# A minibinder for a helical face of proteasome subunit alpha

How does a small protein grip a surface where exposed hydrophobic side chains lie among charges of both signs? It has to cover the greasy patch without stranding the polar groups around it. That is the problem posed by this site on proteasome subunit alpha from Methanobrevibacter smithii, approached here with a helical binder of 69 residues. Every structure and binding verdict below comes from computation, not from experiment.

Target sequence: MQPLQNAGYDRAITVFSPDGRLFQVEYAREAVKRGTTSIGIKCSEGIVLAVDKRTTSNLVEATSIEKIFKIDEHIGAATSGLVADARALVERARVEAQINKITYSEPIRVDSLSKKLCDMLQMYTQNGGVRPFGSALIIGGVYDGICKLFETDPSGALIEYKATAIGSGRSAAMDIFEDQYKDDMNLNEAINLALTAINEATEHETTANNVEIAVIKCGEEVYTKLSQEEVQTFIDEVVSEEESEEESEE

Starting binder: SEEEAAKALSRAIIEEVVKKEILKLLPDEESQKKMEEFIDKNLEELFDELPEDEPFFKMSELIREYLAQ

Structure prediction before any mutation:
């Protein structure tokens, strides 16, 4: 399903620049930057997707926020930006994955799925009368034993990463990844790194109520969302390690 | 509710997007009509029995099984 916004009747913000698509894309990127943090990490054992569901409003029920999604058995996505736009992209990705299975009798490759979404995003930056999507995605999956992690944004740029973040905490998370990421991390270490990055990216205490984590293990190739209990266990480990570090520095 | 909203969106995708894409793969109107009837027959039961977005994934599985006959 494509967004049915016939932006032909929208005022064209593009009138104020020689290439009006740049202004619309930059506004869409701002929606992503103001969203809560989402993280993807590729490690030796698989893919970790982690999302921060905190909001600035106490009136929002955190459990109602959907930021991490199963695309197919072997692919997941984490999102940031406008919720409705993210949902539309996820649903399109799900359709493309299933059409691939029907047409070719095999699961879609992670890079093929990512390219199809990238093409859709680019179409919405190139056509007058429609606005770009105000969401970014981190797409992670395993195909034929190989883990891949991609990031795309409202412009339709597609970049493969070992670890990345989108949303308000991107800068802080990327600094942590540059310092602490190692190619040979196991899954538990990657989950701890993701939580460390979320903790540094936000001023509020991390709890299992405001964080969700999904994994796709290389051997199983199955998207699995961690239970709230499992998430809390990892959070407790990260907190304990931070307390030990503070004690040794005293 | 979020579950009701997720189901409503999932149903719309099956009816408006998945159905159309599958019918394009079929060679004639008879095959298309039979597939459309198959999807419509199973749709309500799936949404009655399965939560959230699981009807979408299950319908896709059923379509693949139907085409493999």
């Amino acid at each position: 399903m494509q967004p049915l916004q016939n932006a032909g009747y929208d005022r064209a913000i593009t009138v104020f620049s020689p290439d009006g698509r740049l202004f619309q894309v930059e506004y869409a990127r701002e929606a992503v930057k103001r969203g809560t943090t989402s993280i993807g990490i590729k490690c030796s054992e698989g893919i970790v997707l982690a999302v921060d569901k905190r909001t600035t409003s106490n009136l929002v029920e955190a459990t109602s926020i959907e930021k991490i999604f199963k695309i197919d058995e072997h692919i997941g996505a984490a999102t940031s930006g406008l919720v409705a736009d993210a949902r539309a992209l996820v649903e399109r990705a799900r359709v493309e994955a299933q059409i691939n299975k029907i047409t070719y009798s095999e699961p879609i490759r992670v890079d093929s799925l990512s390219k199809k979404l990238c093409d859709m995003l680019q179409m919405y930056t190139q056509n007058g009368g429609v606005r770009p999507f105000g969401s970014a995605l981190i797409i992670g999956g395993v195909y034929d034993g190989i883990c891949k992690l991609f990031e795309t944004d409202p412009s339709g740029a597609l970049i493969e990463y070992k670890a990345t973040a989108i949303g308000s905490g991107r800068s802080a998370a990327m600094d942590i990844f540059e310092d602490q990421y190692k190619d040979d991390m196991n899954l538990n270490e990657a989950i701890n790194l993701a939580l460390t990055a979320i903790n540094e990216a936000t001023e509020h205490e991390t709890t299992a109520n405001n964080v969700e984590i999904a994994v796709i293990k290389c051997g199983e190739e199955v998207y699995t969302k961690l239970s709230q209990e499992e998430v809390q266990t990892f959070i407790d480990e990260v907190v304990s390690e931070e307390e030990s570090e503070e004690e040794s520095e005293e | 509710s979020e579950e009701e909203a997720a189901k409503a969106l999932s149903r719309a995708i099956i009816e408006e997007v998945v159905k159309k894409e599958i019918l394009k793969l079929l060679p004639d109107e008879e095959s298309q009509k039979k597939m459309e009837e198959f999807i419509d027959k199973n749709l309500e039961e799936l949404f009655d029995e399965l939560p959230e977005d699981e009807p979408f994934f299950k319908m896709s599985e059923l379509i693949r099984e139907y085409l493999a006959q």

On the target, a helix displays Val95, Ile99 and Ile102 among Glu91, Arg92, Arg94, Gln98 and Lys101, while a nearby strand carries Lys70, Ile71 and Asp72. The binder meets this surface with helices 1 and 3. Each round edits the binder, starting from the best design so far and being judged against it.

## The faces of helices 1 and 3

With isoleucine in place of Ala12, phenylalanine in place of Val17 and aspartate in place of Arg64, does the binder retain less affinity than the starting design? Yes, it is predicted to retain less.

Before the edits, Ala12 has no lasting contact and Val17 rests on target Val95. Arg64, on helix 3, hydrogen-bonds to target Gln98 and lies against Lys101 and Ile102. An acid might seem a better neighbor for that lysine, but aspartate lacks arginine's reach and hydrogen-bond donors. The variant cannot be placed reliably, so no single edit can be blamed, and all are dropped.

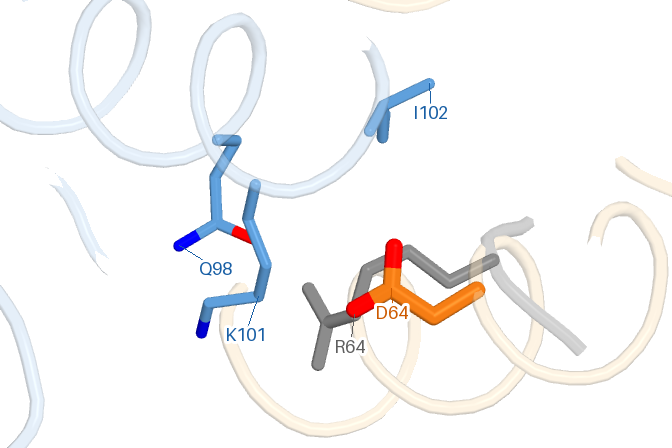
Aspartate in place of Arg64 near target Gln98, Lys101 and Ile102, with the old side chain gray, the new one orange and target residues blue. Only one of the repeated predictions is pictured each time, with dashes for its possible hydrogen bonds; the text follows the consensus of the predictions, so the two can differ.

Is a variant with glycine in place of Ile22 and lysine in place of both Phe57 and Arg64 a weaker or stronger partner? Weaker, the prediction suggests.

Binder Ile22 normally leans on target Ile102, and Phe57 nestles against target Lys70, Ile71 and Arg94. The new binding geometry is uncertain. Plausibly glycine gives up hydrophobic contact while lysine at 57 brings positive charge to an already positive patch. The starting design stays.

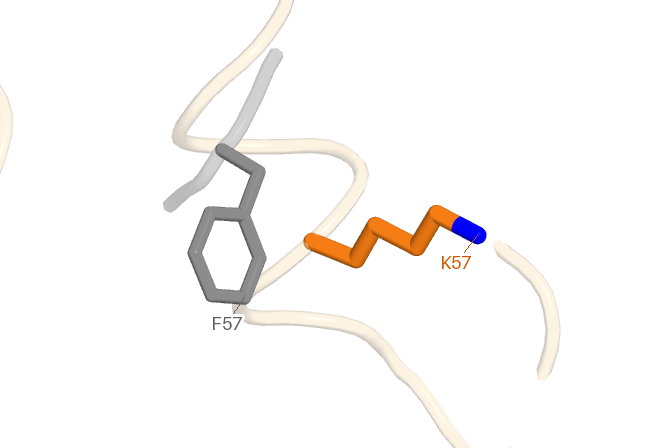
Lysine in place of Phe57, with the old binder laid onto the new pose and no target residue close enough to draw.

Does the binder gain or lose affinity with valine in place of Ala12, tryptophan in place of Glu16 and tyrosine in place of Leu67? Neither; predicted affinity is about conserved.

Positions 12 and 16 make no persistent contact before or after. Tyr67 settles against target Ile102, which leucine only grazed. Binder Glu2 and Ser10 gain hydrogen bonds to target Ser64 and Arg87 respectively, and binder Val18 closes onto target Val95. These added contacts bring no clear benefit, and the edits are not kept.

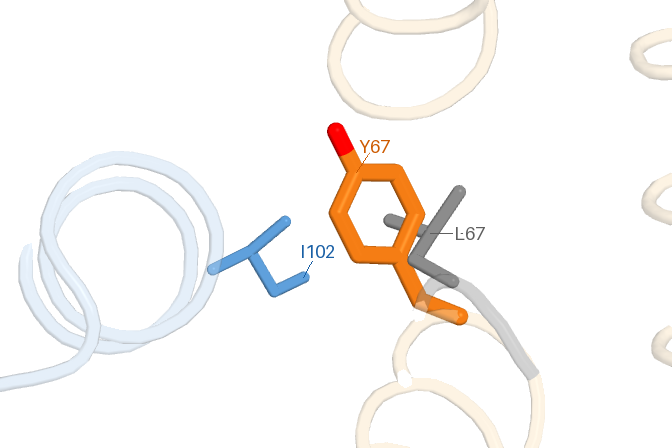
Tyrosine in place of Leu67, beside target Ile102.

Which word fits binding with methionine in place of Val18 and tyrosine in place of both Phe56 and Arg64: stronger or weaker? Weaker, as modelled.

Binder Val18 only brushes target Val95, whereas Phe56 lies across Arg94, Val95 and Gln98. A hydroxyl on that ring may be awkward to bury, and tyrosine at 64 may not reproduce arginine's bond to Gln98. Without a trustworthy pose, both remain guesses. The starting design stands.

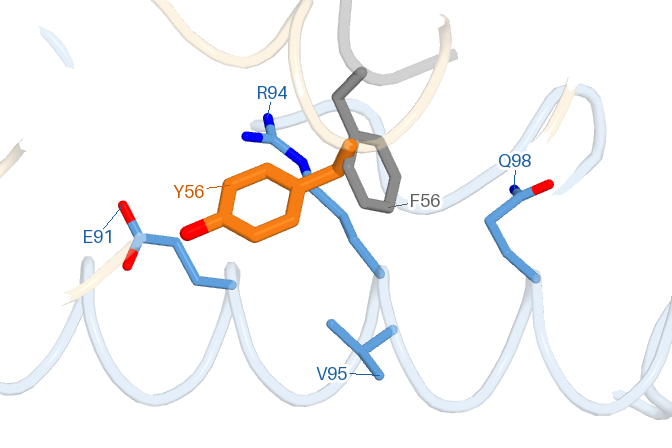
Tyrosine in place of Phe56, with target Glu91, Arg94, Val95 and Gln98.

## Around target Val95 and Gln98

With phenylalanine in place of Val17 alone, does the binder retain less affinity than the best design so far? No, it is predicted to hold more.

The ring keeps valine's contact with target Val95 and extends to Gln98, probably covering surface that the shorter side chain leaves open. This edit was part of the losing first round, which shows how companions can mask a useful change. Phe17 is carried forward.

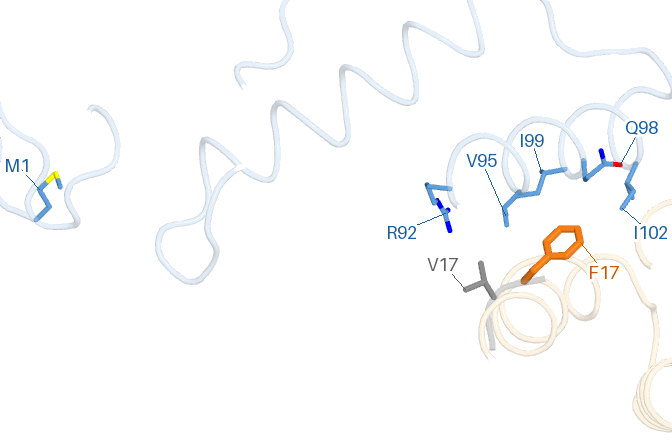
Phenylalanine in place of Val17, with target residues including Val95, Gln98, Ile99 and Ile102.

Does glutamate in place of Ala5, together with glycine in place of Ser60, make a weaker or stronger partner? Stronger, it appears from the computation.

Position 5 has no stable contact in either form. On helix 3, Ser60 rests against target Gln98, which glycine barely reaches. Removing the side chain might ease crowding where binder Phe17 and Phe56 also meet Gln98, but the contacts do not establish a cause or separate the edits. Both are kept.

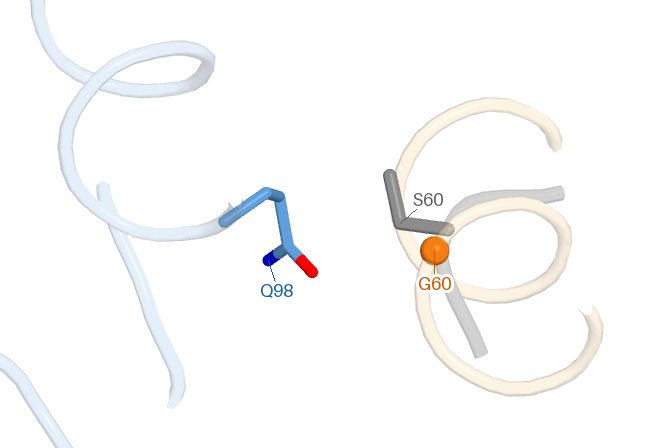
Glycine in place of Ser60, beside target Gln98.

## The target strand and nearby arginines

Is affinity gained or lost with lysine in place of Glu54, aspartate in place of Phe56 and lysine in place of Phe57? A great deal of predicted affinity is lost.

At this stage binder Glu54 just skims target Lys70, while the two rings span the surface from the strand to Gln98. The variant finds no dependable pose. Trading both rings for charges probably removes the hydrophobic footing of helix 3, and the new lysines may be repelled by target Lys70 and Arg94. The edits are discarded.

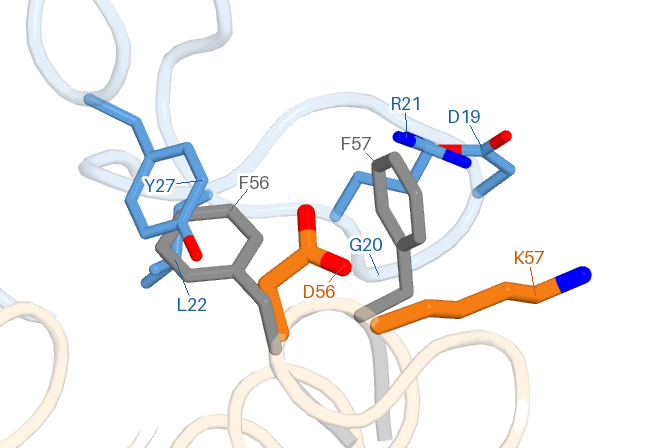
Aspartate in place of Phe56 and lysine in place of Phe57, with the old binder laid onto the new pose and target Asp19, Gly20, Arg21, Leu22 and Tyr27 drawn.

Stronger or weaker: which describes binding with valine in place of Glu21? Weaker, by prediction.

In the best design so far, Glu21 on helix 1 forms a salt bridge with target Arg92 and lies against Ile99. Valine keeps only the Ile99 contact. Binder Phe17 also trades target Gln98 for Glu91, Phe56 leaves target Val95, and binder Lys24 nears the like charge of Arg92. A new salt bridge from binder Lys20 to target Glu91 apparently cannot compensate. Glu21 stays.

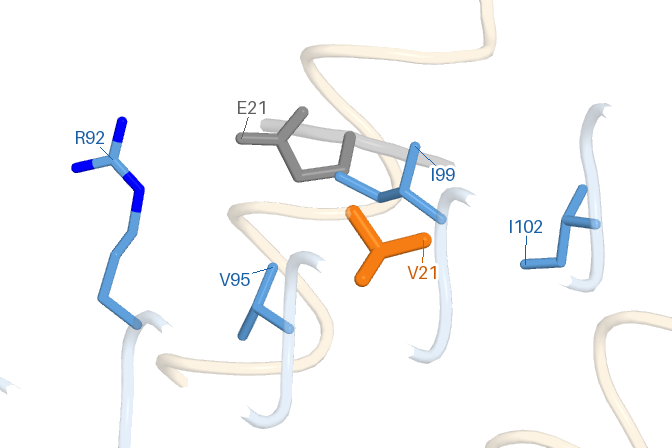
Valine in place of Glu21, with target Arg92, Val95, Ile99 and Ile102.

Does the binder retain less affinity with histidine in place of Phe57? Yes, it is expected to retain less.

The smaller, more polar ring gives up the seat on target Lys70, Ile71 and Arg94, and only grazes Asp72, Gln98 and Lys101. The binder shifts. Its Ile14 and Phe17 find new contacts, but Phe17 leaves Gln98, and its Glu21 and Asp53 lose their salt bridges to target Arg92 and Arg94. Phe57 seems to help position the whole binder, and it is retained.

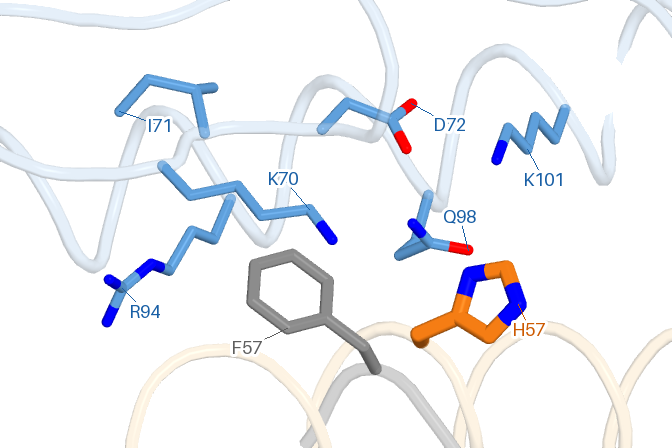
Histidine in place of Phe57, with target Lys70, Ile71, Asp72, Arg94, Gln98 and Lys101.

With glutamine in place of both Ser10 and Glu21, is the binder a weaker or stronger partner? Apparently neither, as computed.

Position 10 has no regular contact either way. Gln21 keeps target Ile99 and loses the bridge to Arg92, just as valine did, yet without an evident cost. Length and polarity may therefore matter more here than charge, although Gln10 could be hiding a loss. Neither edit is adopted.

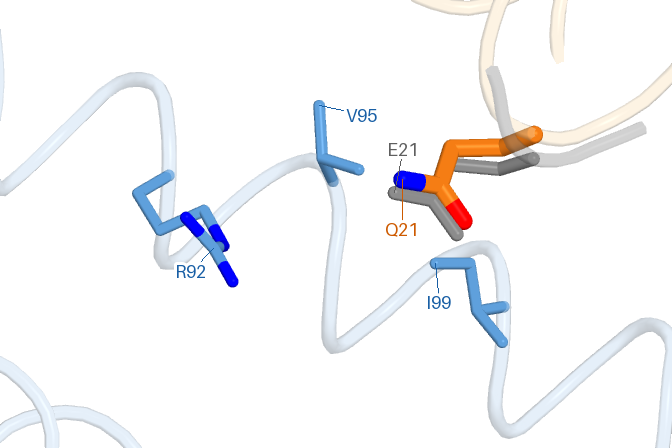
Glutamine in place of Glu21, with target Arg92, Val95 and Ile99.

## The binder's charged surface and rim

Does the design gain or lose affinity with glutamate in place of both Ala6 and Leu9, and lysine in place of Glu45? It gains predicted affinity.

None of these positions, on helices 1 and 2, holds a steady contact before or after; Leu9 has by now lost its original contacts with target Arg87 and Glu91. Longer-range electrostatics or helix stability could be involved, but the contacts do not explain the gain. All three edits are carried forward.

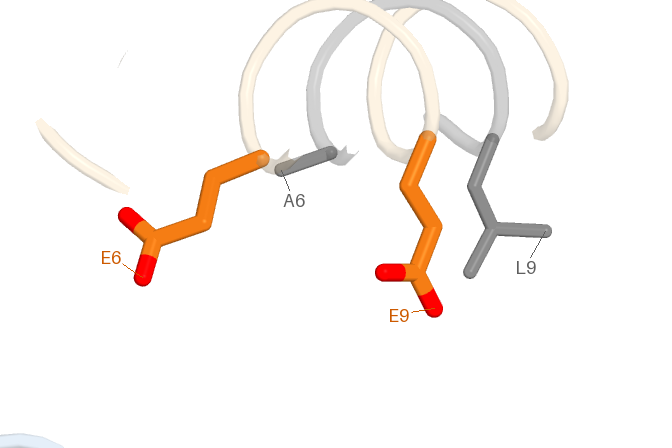
Glutamate in place of Leu9 and Ala6, with no target residue close enough to draw.

Which word suits binding with phenylalanine in place of Glu21 and aspartate in place of Arg64: stronger or weaker? Weaker, and by a large predicted margin.

Beforehand, Glu21 pairs with target Arg92 and rests on Val95 and Ile99, while Arg64 engages Gln98, Lys101 and Ile102. No reliable arrangement emerges afterward. Removing polar partners from both contacting helices at once may be the cause, and both edits are dropped.

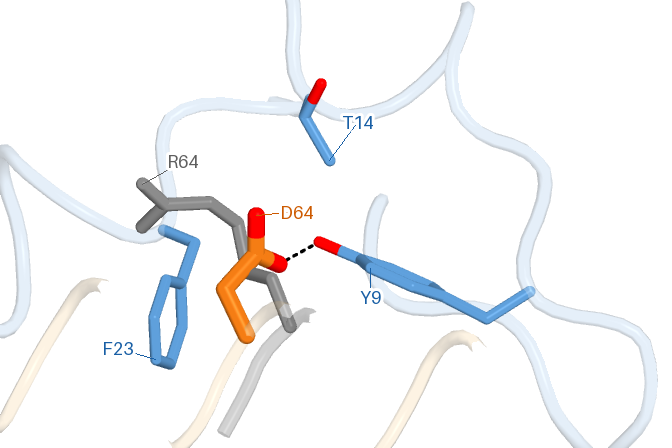
Aspartate in place of Arg64, with the old binder laid onto the new pose and target Tyr9, Thr14 and Phe23 drawn.

Does asparagine in place of Asp53 leave the binder with less affinity than the best design so far? Yes, its modelled affinity is lower.

The amide still lies against target Arg94, but a hydrogen bond replaces the salt bridge. Since the two side chains are nearly the same shape, the negative charge is probably what counts. A new bridge from binder Glu9 to target Arg87 does not make up the difference, so Asp53 stays.

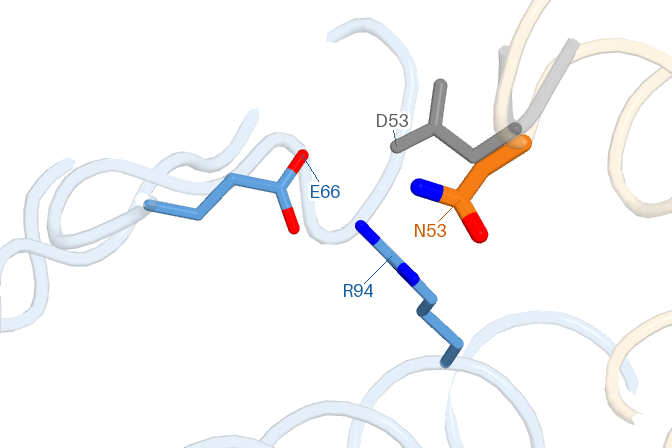
Asparagine in place of Asp53, with target Glu66 and Arg94.

Is the variant with aspartate in place of Glu54 and tyrosine in place of Arg64 a weaker or stronger partner? Far weaker, according to the prediction.

Binder Glu54 now forms a salt bridge with target Lys70, which a shorter acid may struggle to reach. A rigid tyrosine may also fit poorly where flexible Arg64 bonds to target Gln98 and runs along Lys101 and Ile102. The variant's placement is too uncertain to tell, and neither edit is kept.

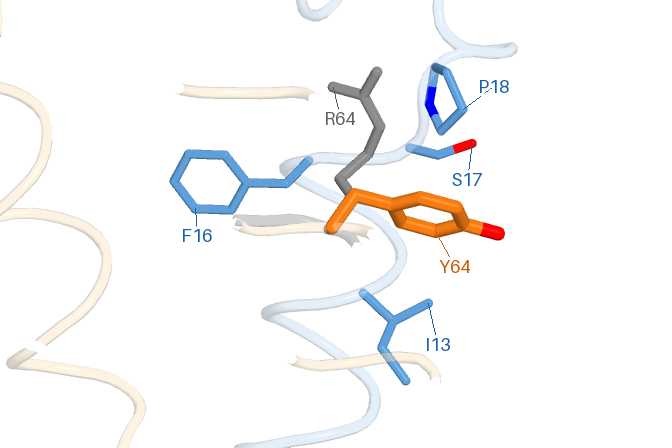
Tyrosine in place of Arg64, with the old binder laid onto the new pose and target Ile13, Phe16, Ser17 and Pro18 drawn.

## The whole interface

The best design overall carries Glu5, Glu6, Glu9, Phe17, Lys45 and Gly60. It is predicted to bind far better than the start, with moderate confidence in its modelled interface.

Final binder: SEEEEEKAESRAIIEEFVKKEILKLLPDEESQKKMEEFIDKNLEKLFDELPEDEPFFKMGELIREYLAQ

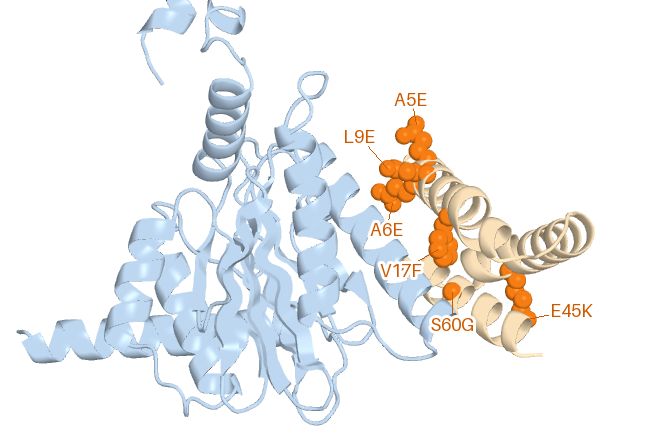
The final complex, with the target pale blue, the binder pale orange and side chains that differ from the start as orange spheres.

The predictions favor an aromatic center: binder Phe17 and Phe56 over target Val95 and Gln98, and Phe57 against target Lys70, Ile71 and Arg94. Binder Ile13, never varied, rests on target Glu91. Around this center they favor acids facing the target's bases, most clearly Asp53 opposite Arg94, and less certainly Glu54 opposite Lys70. Binder position 21 appears to suit a long polar side chain, either glutamate or glutamine.

They also favor keeping binder Arg64 at target Gln98 despite the neighboring Lys101: every variant replacing it fares worse, though it is never edited alone. The changes to avoid, on these predictions, are polar or charged replacements for the helix 3 phenylalanines, a short hydrophobic residue at 21, and loss of the charge at 53.